Designing a nanobody against a Chloroflexota peptidase A2 domain-containing protein

The target is a peptidase A2 domain-containing protein from Chloroflexota.

Target sequence: MSISFSYDSNYQPGAPVVEVTIRRRSEMLLTALIDTGADACILPIDILMEIGAVYLETRQLYGITGHTLSVNLYLLEVQIGPHRMPGIRAVAAKPGAEAILGRDVLNQLILTLDGIAGTTEVS

Starting nanobody, numbered sequentially along its chain: QVQLVESGGGLVQAGGSLRLSCAASGFTPSTGVMAWYRQAPGKEREWVAAISLAQGTTKYADSVKGRFTISRDNAKNTVYLQMNSLKPEDTAVYYCYVDQFKRYWGQGTQVTVSA

Structure prediction before any mutation:
Amino acid sequence: MSISFSYDSNYQPGAPVVEVTIRRRSEMLLTALIDTGADACILPIDILMEIGAVYLETRQLYGITGHTLSVNLYLLEVQIGPHRMPGIRAVAAKPGAEAILGRDVLNQLILTLDGIAGTTEVS
Amino acid sequence: QVQLVESGGGLVQAGGSLRLSCAASGFTPSTGVMAWYRQAPGKEREWVAAISLAQGTTKYADSVKGRFTISRDNAKNTVYLQMNSLKPEDTAVYYCYVDQFKRYWGQGTQVTVSA
């Protein structure tokens, strides 16, 4: 039941990008970067609005410089192939930003990042 | 270096059909999303249909379900939008869109549906 995706070679070095469906009131297909360093998914606000994702709260995050950053969290479902992950609390990013899958999604999957072949398997 | 060229737009009577094509160059078509958007005069651009490249999943806006079909020719790196049972409210500029983590837009092709 695994699905394979190719790295995006338009980046240097190649990026482990996968196809995702996001869903709340409606649904949308997009690509997102696998980022094990991110606690949460990060999605552009225009895409969150398009699917009718539900605003949950504004939270303060502390960066490495000690400055606080206010982030808005939105509720949605993320799906990769047959794997549906409801209850995802994504951080809203500026319009047009790159979409990122964080550990809230990644820890629900078995991932093989094959940098030699330039592929990601998701099962 | 991704380039998207739409074709197939034109004038058609209500109830008629058109087939739009989007030829893409400058990318490797293995993982990503290709889609069509449209923008009517005075309105915001709206999503119409999408197809995922690795999975082949298709999705449609409610306003076009059952009338429009998105498909892809892997050998030619081309996506198509077959538009049947056209209505005057389908009149818009139709844009090809590619999401390979970076997002790319075509120049658009006009579709006009006369009553």
């Amino acid at each position: 039941m695994s699905i394979s995706f190719s790295y995006d070679s338009n980046y240097q070095p190649g990026a482990p990008v996968v196809e995702v469906t996001i869903r709340r009131r409606s649904e949308m297909l997009l690509t997102a970067l696998i980022d094990t360093g991110a606690d949460a998914c990060i999605l552009p606000i225009d895409i969150l609005m398009e699917i009718g994702a539900v605003y949950l709260e504004t939270r303060q995050l502390y960066g490495i410089t000690g400055h606080t950053l206010s982030v808005n969290l939105y509720l949605l479902e993320v799906q990769i192939g047959p794997h549906r992950m409801p209850g995802i609390r994504a951080v809203a990013a500026k319009p047009g930003a790159e979409a990122i899958l964080g550990r809230d999604v990644l820890n629900q999957l078995i991932l093989t990042l094959d940098g030699i072949a330039g592929t990601t398997e998701v099962s | 270096q991704v380039q998207l060229v739409e074709s197939g737009g034109g004038l058609v009577q209500a109830g008629g059909s058109l087939r739009l094509s989007c030829a893409a160059s400058g990318f490797t078509p293995s993982t990503g999303v290709m889609a069509w958007y449209r923008q009517a005069p005075g309105k915001e651009r709206e999503w119409v249909a999408a197809i995922s490249l690795a999975q082949g999943t298709t999705k449609y806006a409610d306003s076009v379900k059952g009338r429009f079909t998105i498909s892809r020719d892997n050998a030619k790196n081309t996506v198509y939008l077959q538009m049947n049972s056209l209505k005057p409210e389908d009149t818009a500029v139709y844009y090809c869109y590619v999401d390979q983590f970076k997002r790319y837009w075509g120049q658009g092709t006009q579709v006009t549906v006369s009553a």

All structures and outcomes here are computed predictions, not experimental measurements.

The first design puts methionine in place of the binder's Gly26 and glutamine in place of its Arg103. In this model, the pair appears to leave the binder far worse at binding than the starting design, which remains the incumbent, or best so far. Gly26, in CDR1, only grazes target Asn10, while Arg103, in CDR3, hydrogen-bonds to the backbone of target Gly96 and Ala97. The mutant cannot be placed reliably on the target, so neither mutation can be singled out.

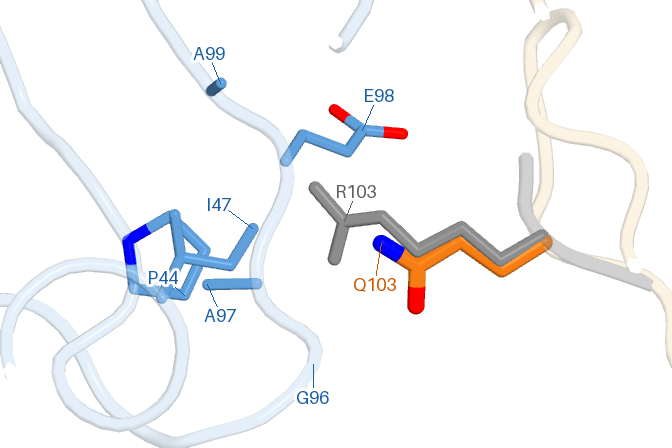
Glutamine in place of Arg103, overlaid on the incumbent's pose near target Gly96 and Ala97, with the old side chain gray, the new one orange and target residues blue. Dashes in these pictures mark polar contacts in a single prediction; the text follows the consensus of the predictions, so the two can differ.

The next design has isoleucine in place of Thr31 and leucine in place of Arg103. The predicted consequence is greatly weakened binding. The binder's Thr31, in CDR1, nestles among target Phe5, Val17, Val18 and Glu19 and hydrogen-bonds to the backbone of Ser6. Isoleucine may crowd that site, and leucine cannot make arginine's side-chain hydrogen bonds, but no dependable complex emerges to test either idea.

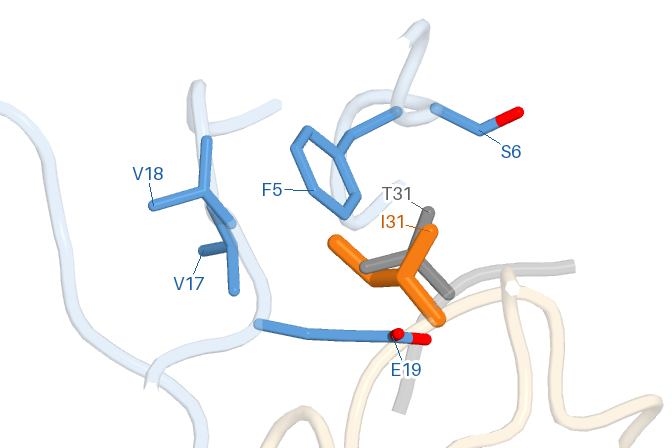
Isoleucine in place of Thr31, overlaid near target Phe5, Val17 and Glu19.

With valine in place of Thr31 and arginine in place of Lys102, modelled binding appears diminished. Valine keeps contact with target Phe5 and Glu19, but loses Val17, Val18 and the hydrogen bond to Ser6. In CDR3, Lys102 rests against target Tyr11, whereas arginine finds no lasting partner here. Both sites give something up, so either could be responsible.

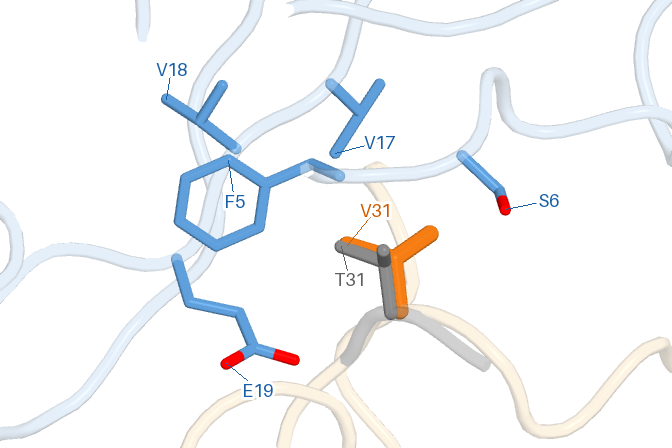
Valine in place of Thr31, with target Phe5, Ser6 and Glu19.

For alanine in place of Gly32 and isoleucine in place of Val33, the takeaway is that predicted binding deteriorates sharply. In the incumbent's CDR1, the Gly32 backbone hydrogen-bonds to target Glu19, and Val33 lies against target Leu29 and Leu30. Each mutation adds just one carbon, yet the binder's placement becomes uncertain. Perhaps position 32 has no room for a side chain.

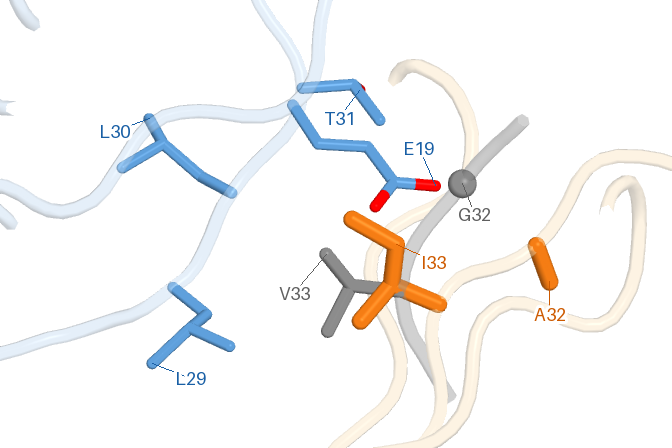
Alanine in place of Gly32 and isoleucine in place of Val33, with target Glu19, Leu29 and Leu30.

The form with serine in place of Gly26 and arginine in place of Lys59 is predicted to grip the target much less tightly. Lys59, in CDR2, makes a salt bridge with target Glu27 and touches Leu29, but also sits near the target's positive Arg23. Arginine's bulkier charged group might fit poorly there, although the mutant's contacts are unresolved and serine may contribute.

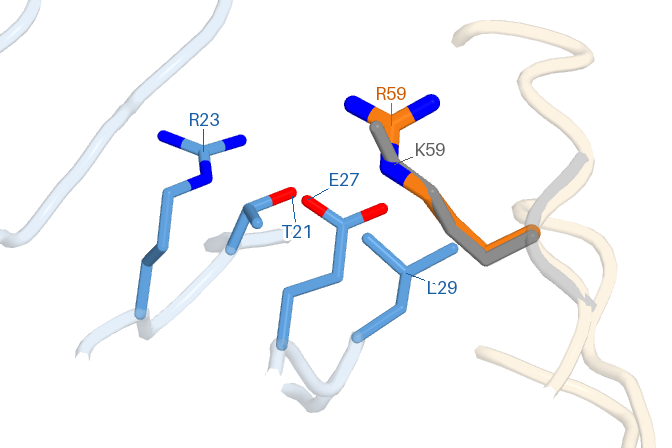
Arginine in place of Lys59, with target Arg23, Glu27 and Leu29.

In this model, alanine in place of Thr31 with aspartate in place of Phe101 appears to make a far poorer binder. The Phe101 ring, in CDR3, lies among target Tyr11, Val17, Ala32, Leu33 and Glu98. Aspartate would bring a negative charge to a mostly nonpolar patch beside another acid, while alanine would fill less of the site around position 31. Without a credible docked structure, both explanations remain inferences.

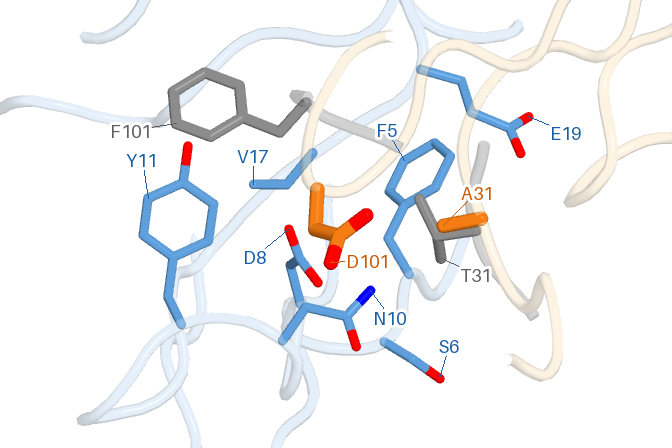
Alanine in place of Thr31 and aspartate in place of Phe101, overlaid near target Phe5, Tyr11 and Val17.

Next come tyrosine in place of Gln55 and serine in place of Gln100. The computed consequence is much weaker binding. Gln55, in CDR2, leans on target Phe5 and hydrogen-bonds to Glu19 and the backbone of Gly81, whereas the binder's Gln100 only skims the surface. A rigid aromatic ring may fit badly where glutamine does well, but the mutant has no settled position from which to judge.

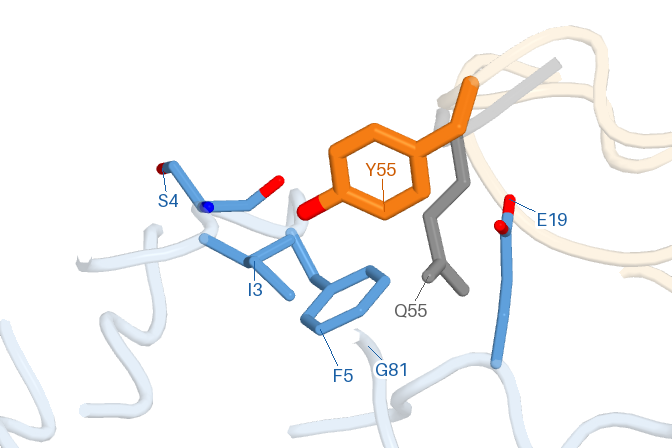
Tyrosine in place of Gln55, overlaid near target Phe5, Glu19 and Gly81.

With tryptophan in place of Val33 and asparagine in place of Lys59, predicted binding appears greatly diminished. Tryptophan may be too large for valine's space against target Leu29 and Leu30, and short, neutral asparagine cannot preserve the salt bridge to target Glu27. Either could explain why no convincing complex forms.

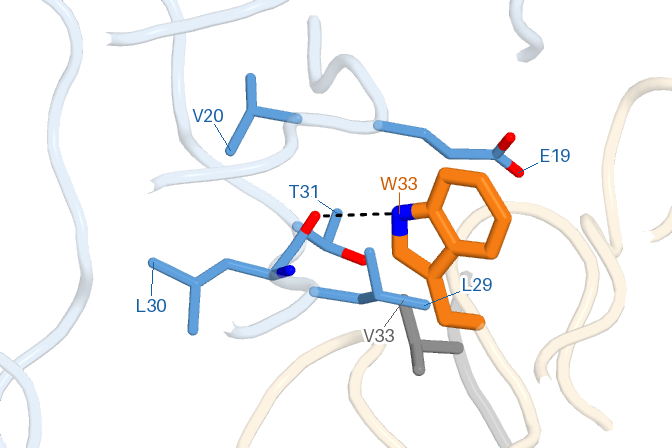
Tryptophan in place of Val33, with target Glu19, Leu29 and Leu30.

Here is the takeaway for isoleucine in place of Leu53 and serine in place of Arg103: modelled binding deteriorates severely. Leu53, in CDR2, holds target Glu19 through its backbone, which isoleucine could also do. Serine probably cannot reach target Gly96 and Ala97 as arginine does. The new contacts are unknown, however, and the old ones do not establish why the loss is so large.

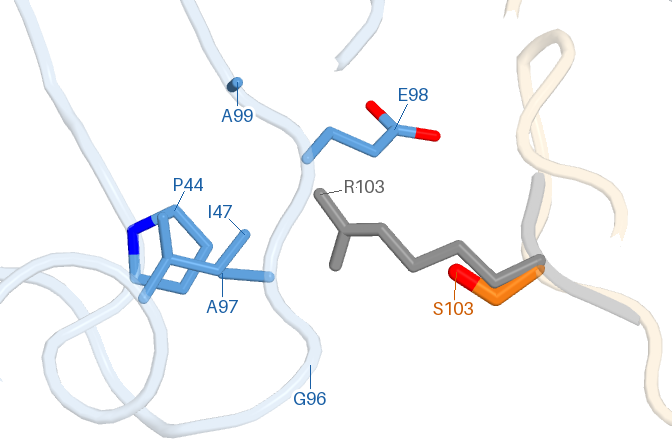
Serine in place of Arg103, overlaid near target Ile47, Gly96 and Ala97.

A binder with asparagine in place of Ser30 and glycine in place of Thr31 is expected to hold the target far more loosely. Both original residues hydrogen-bond to target Ser6. Glycine also removes the side chain that meets target Phe5, Val17 and Val18, and may loosen CDR1. Lost packing is a plausible cause, though the mutant's placement is too uncertain to confirm it.

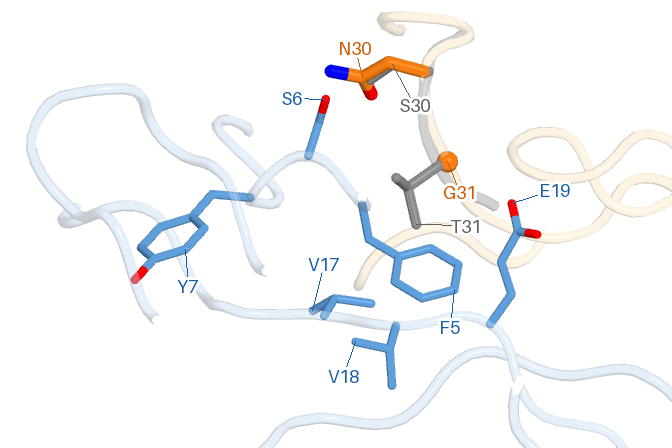
Asparagine in place of Ser30 and glycine in place of Thr31, overlaid near target Phe5, Ser6 and Val17.

In this model, leucine in place of Phe27 with valine in place of Ala54 appears to leave the binder much worse at binding. Phe27 hardly reaches target Asn10, but may support CDR1 from within. Ala54, in CDR2, touches target Phe5 while its backbone bonds to Glu19, an arrangement that branched valine might crowd. No trustworthy structure separates these possibilities.

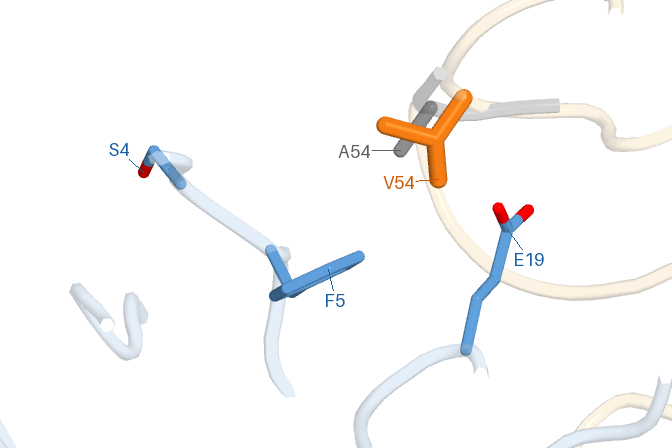
Valine in place of Ala54, with target Ser4, Phe5 and Glu19.

Now take leucine in place of Phe101 and glycine in place of Arg103. The predicted consequence is roughly preserved binding, and the incumbent stays. Leucine retains the nonpolar contacts with target Tyr11, Val17, Ala32 and Leu33, and its backbone bonds to Asp8. Glycine makes no persistent contact. Arg103 is therefore dispensable in this setting, a warning against blaming the earlier losses on its hydrogen bonds alone.

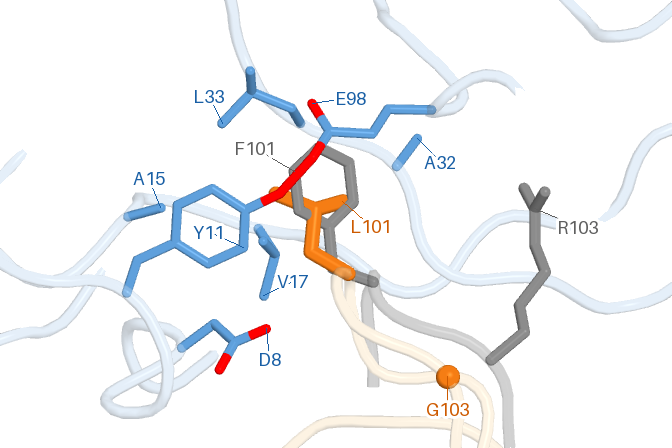
Leucine in place of Phe101 and glycine in place of Arg103, with target Asp8, Tyr11 and Val17.

With phenylalanine in place of Ala50 and methionine in place of Ile51, computed binding appears sharply reduced. In CDR2, Ala50 sits against target Leu29, which the binder's Ile51 only brushes. A ring may not fit where a methyl group suffices, and methionine could disturb the nanobody's own packing, but the model offers no reliable arrangement to inspect.

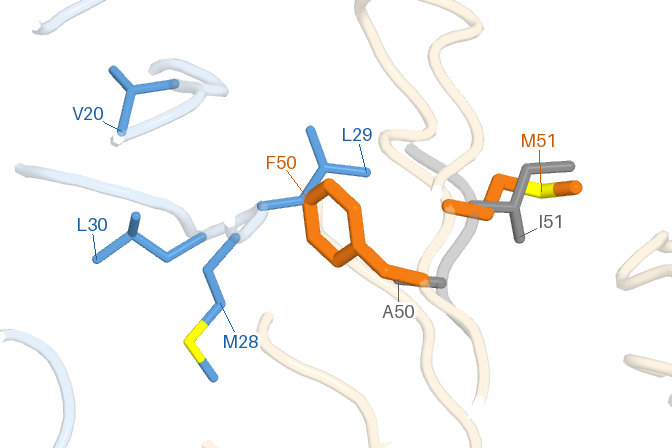
Phenylalanine in place of Ala50 and methionine in place of Ile51, overlaid near target Met28 and Leu29.

For isoleucine in place of Val33 and glycine in place of Phe101, the takeaway is that predicted binding improves. Both mutations pass into the new incumbent. Isoleucine keeps target Leu29 and Leu30 and also reaches Glu19. Glycine gives up the ring's packing, but the binder's Lys102 gains a hydrogen bond to the backbone of target Asn10, and its Asp99 trades a side-chain bond to target Thr31 for a backbone one. A more flexible CDR3 may allow this, though neither mutation is isolated. Isoleucine's acceptance here also casts suspicion on its earlier partner, alanine at position 32.

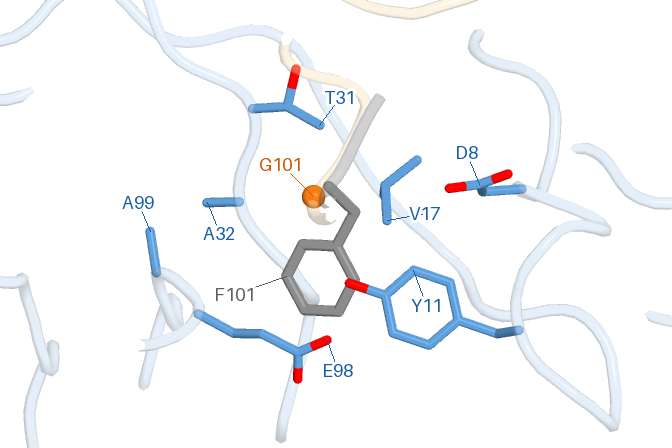
Glycine in place of Phe101, with target Tyr11, Val17, Thr31 and Glu98.

With isoleucine in place of Leu53 and arginine in place of Lys102, the binder is predicted to grip about as tightly as the new incumbent, which is retained. Position 53 keeps its backbone bond to target Glu19. Arginine preserves lysine's contacts with target Asn10 and Tyr11, adding a backbone hydrogen bond to Tyr11 and a salt bridge to Glu98. These bring no evident benefit, perhaps because polar groups must shed water to pair up.

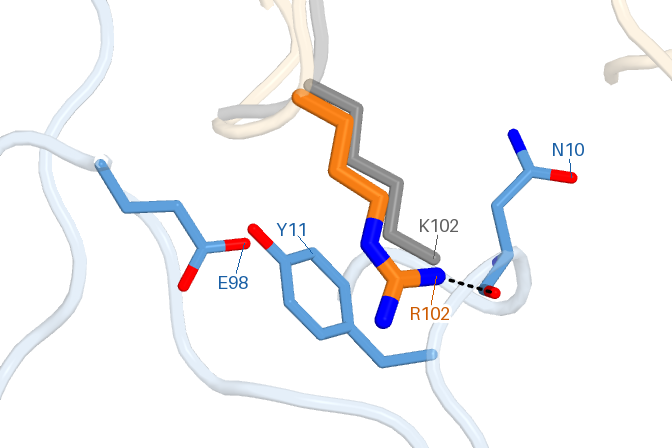
Arginine in place of Lys102, with target Asn10, Tyr11 and Glu98.

In this model, aspartate in place of Leu53 with glutamate in place of Asp99 appears to leave binding far worse. Aspartate at 53 would put a negative charge near target Glu19. In CDR3, Asp99 fits against target Thr31 and hydrogen-bonds to its backbone, a geometry that the longer glutamate could upset. The mutant's position is unresolved, so the blame cannot be divided.

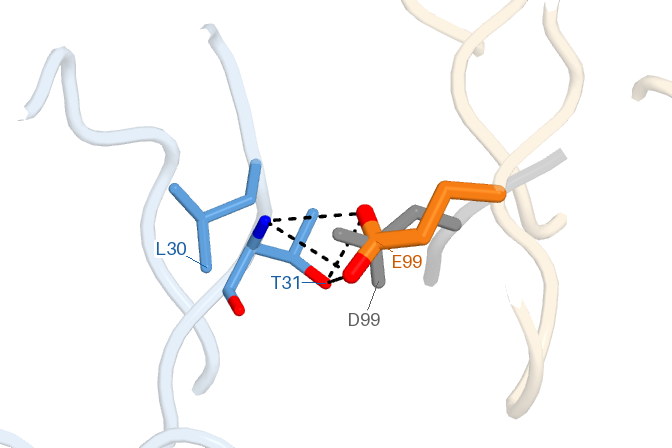
Glutamate in place of Asp99, with target Leu30 and Thr31.

Another design has valine in place of Thr31 and isoleucine in place of Gln100. The predicted consequence is strengthened binding, making this the incumbent. Valine, similar to threonine in shape but nonpolar, contacts target Val18 as well as Phe5, Val17 and Glu19. Isoleucine makes only glancing contact and forfeits the hydrogen bond that Gln100 has by now formed with target Asn10. The bonds to target Ser6 also go, while the binder's framework Tyr37 gains packing and a hydrogen bond with target Glu50. Since valine also appears in an earlier losing design, its value may depend on the surrounding mutations.

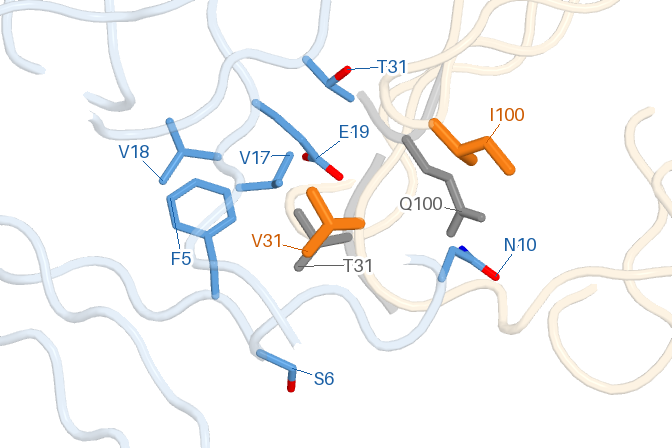
Valine in place of Thr31 and isoleucine in place of Gln100, with target Phe5, Asn10, Val17 and Val18.

With isoleucine in place of Leu53 and serine in place of Ala54, modelled binding appears enhanced, and both mutations join the incumbent. Their own contacts are unchanged: both backbones bond to target Glu19, and position 54 still touches target Phe5. Nearby, the binder's Gln55 exchanges a bond to the backbone of target Glu19 for one to that of Ser4, and its Thr57 now meets target Leu29. This suggests a subtle adjustment of CDR2, attributable only to the pair.

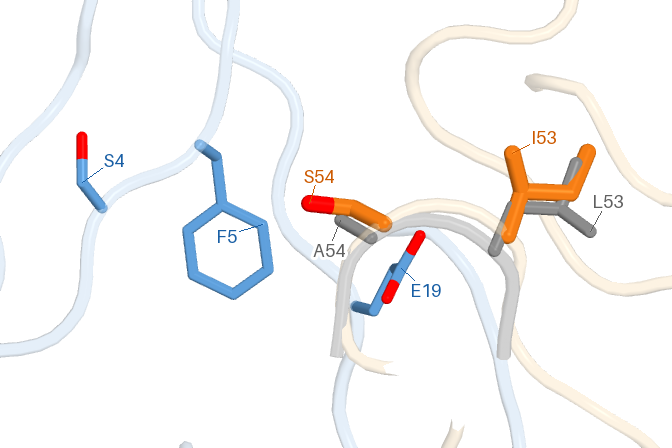
Isoleucine in place of Leu53 and serine in place of Ala54, with target Ser4, Phe5 and Glu19.

The form with tyrosine in place of Gly32 and phenylalanine in place of Tyr97 is predicted to grip less tightly than the incumbent. The binder docks differently, with position 32 losing its backbone bond to target Glu19 and merely skirting Met28 and Glu50. Position 97, in CDR3, loses its faint contact with target Met28. As with alanine, a side chain at 32 may obstruct the close approach that glycine permits.

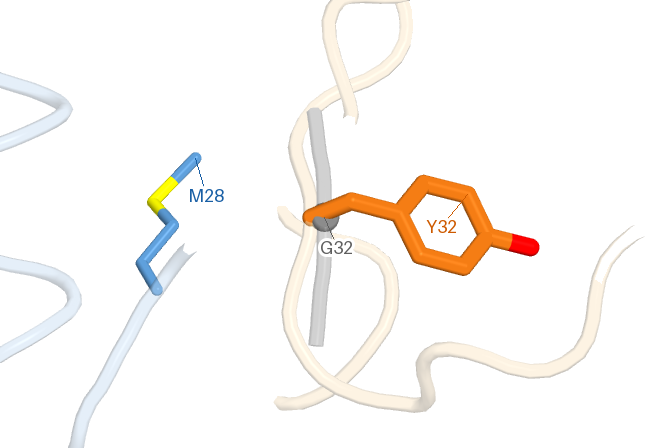
Tyrosine in place of Gly32 near target Met28, with the old binder laid onto the new pose.

The best design overall has valine in place of Thr31, isoleucine in place of Val33, Leu53 and Gln100, serine in place of Ala54, and glycine in place of Phe101. It is predicted to bind far better than the starting nanobody, with a confidently modelled interface.

Its sequence: QVQLVESGGGLVQAGGSLRLSCAASGFTPSVGIMAWYRQAPGKEREWVAAISISQGTTKYADSVKGRFTISRDNAKNTVYLQMNSLKPEDTAVYYCYVDIGKRYWGQGTQVTVSA

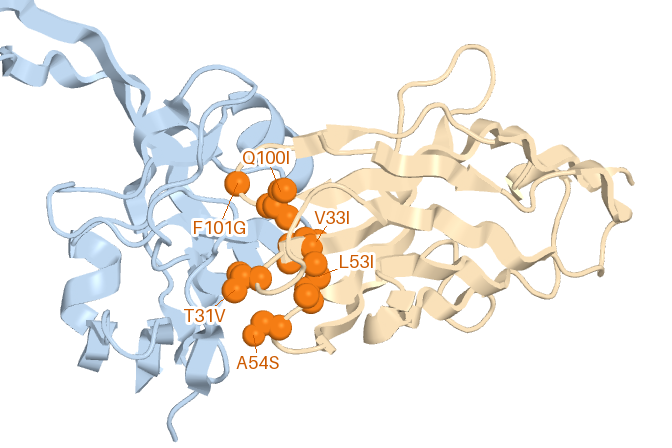
The whole final complex, with the target pale blue, the binder pale orange and side chains that differ from the start as orange spheres.

The predictions favor a binder that surrounds target Glu19 with hydrogen bonds from the Ser52 side chain and the backbones of positions 32, 53, 54 and 55. Around this center they favor modest nonpolar side chains: valine at 31 against target Val17 and Val18, isoleucine at 33 against Leu29 and Leu30, and alanine at 50 against Leu29. The binder's small Ser54 and flexible Gln55 cover target Phe5. Its Lys59, Asp99 and Tyr37 supply polar links to target Glu27, Thr31 and Glu50, respectively. Position 101 needs no aromatic ring, and extra contacts at 102 need not help.

The predictions argue against a side chain at 32, large rings at 33, 50 or 55, shrinking residue 31, acids at 53 or 101, and replacing Lys59 or Asp99. Because the mutations come in pairs, each of these cautions is an inference from combined changes.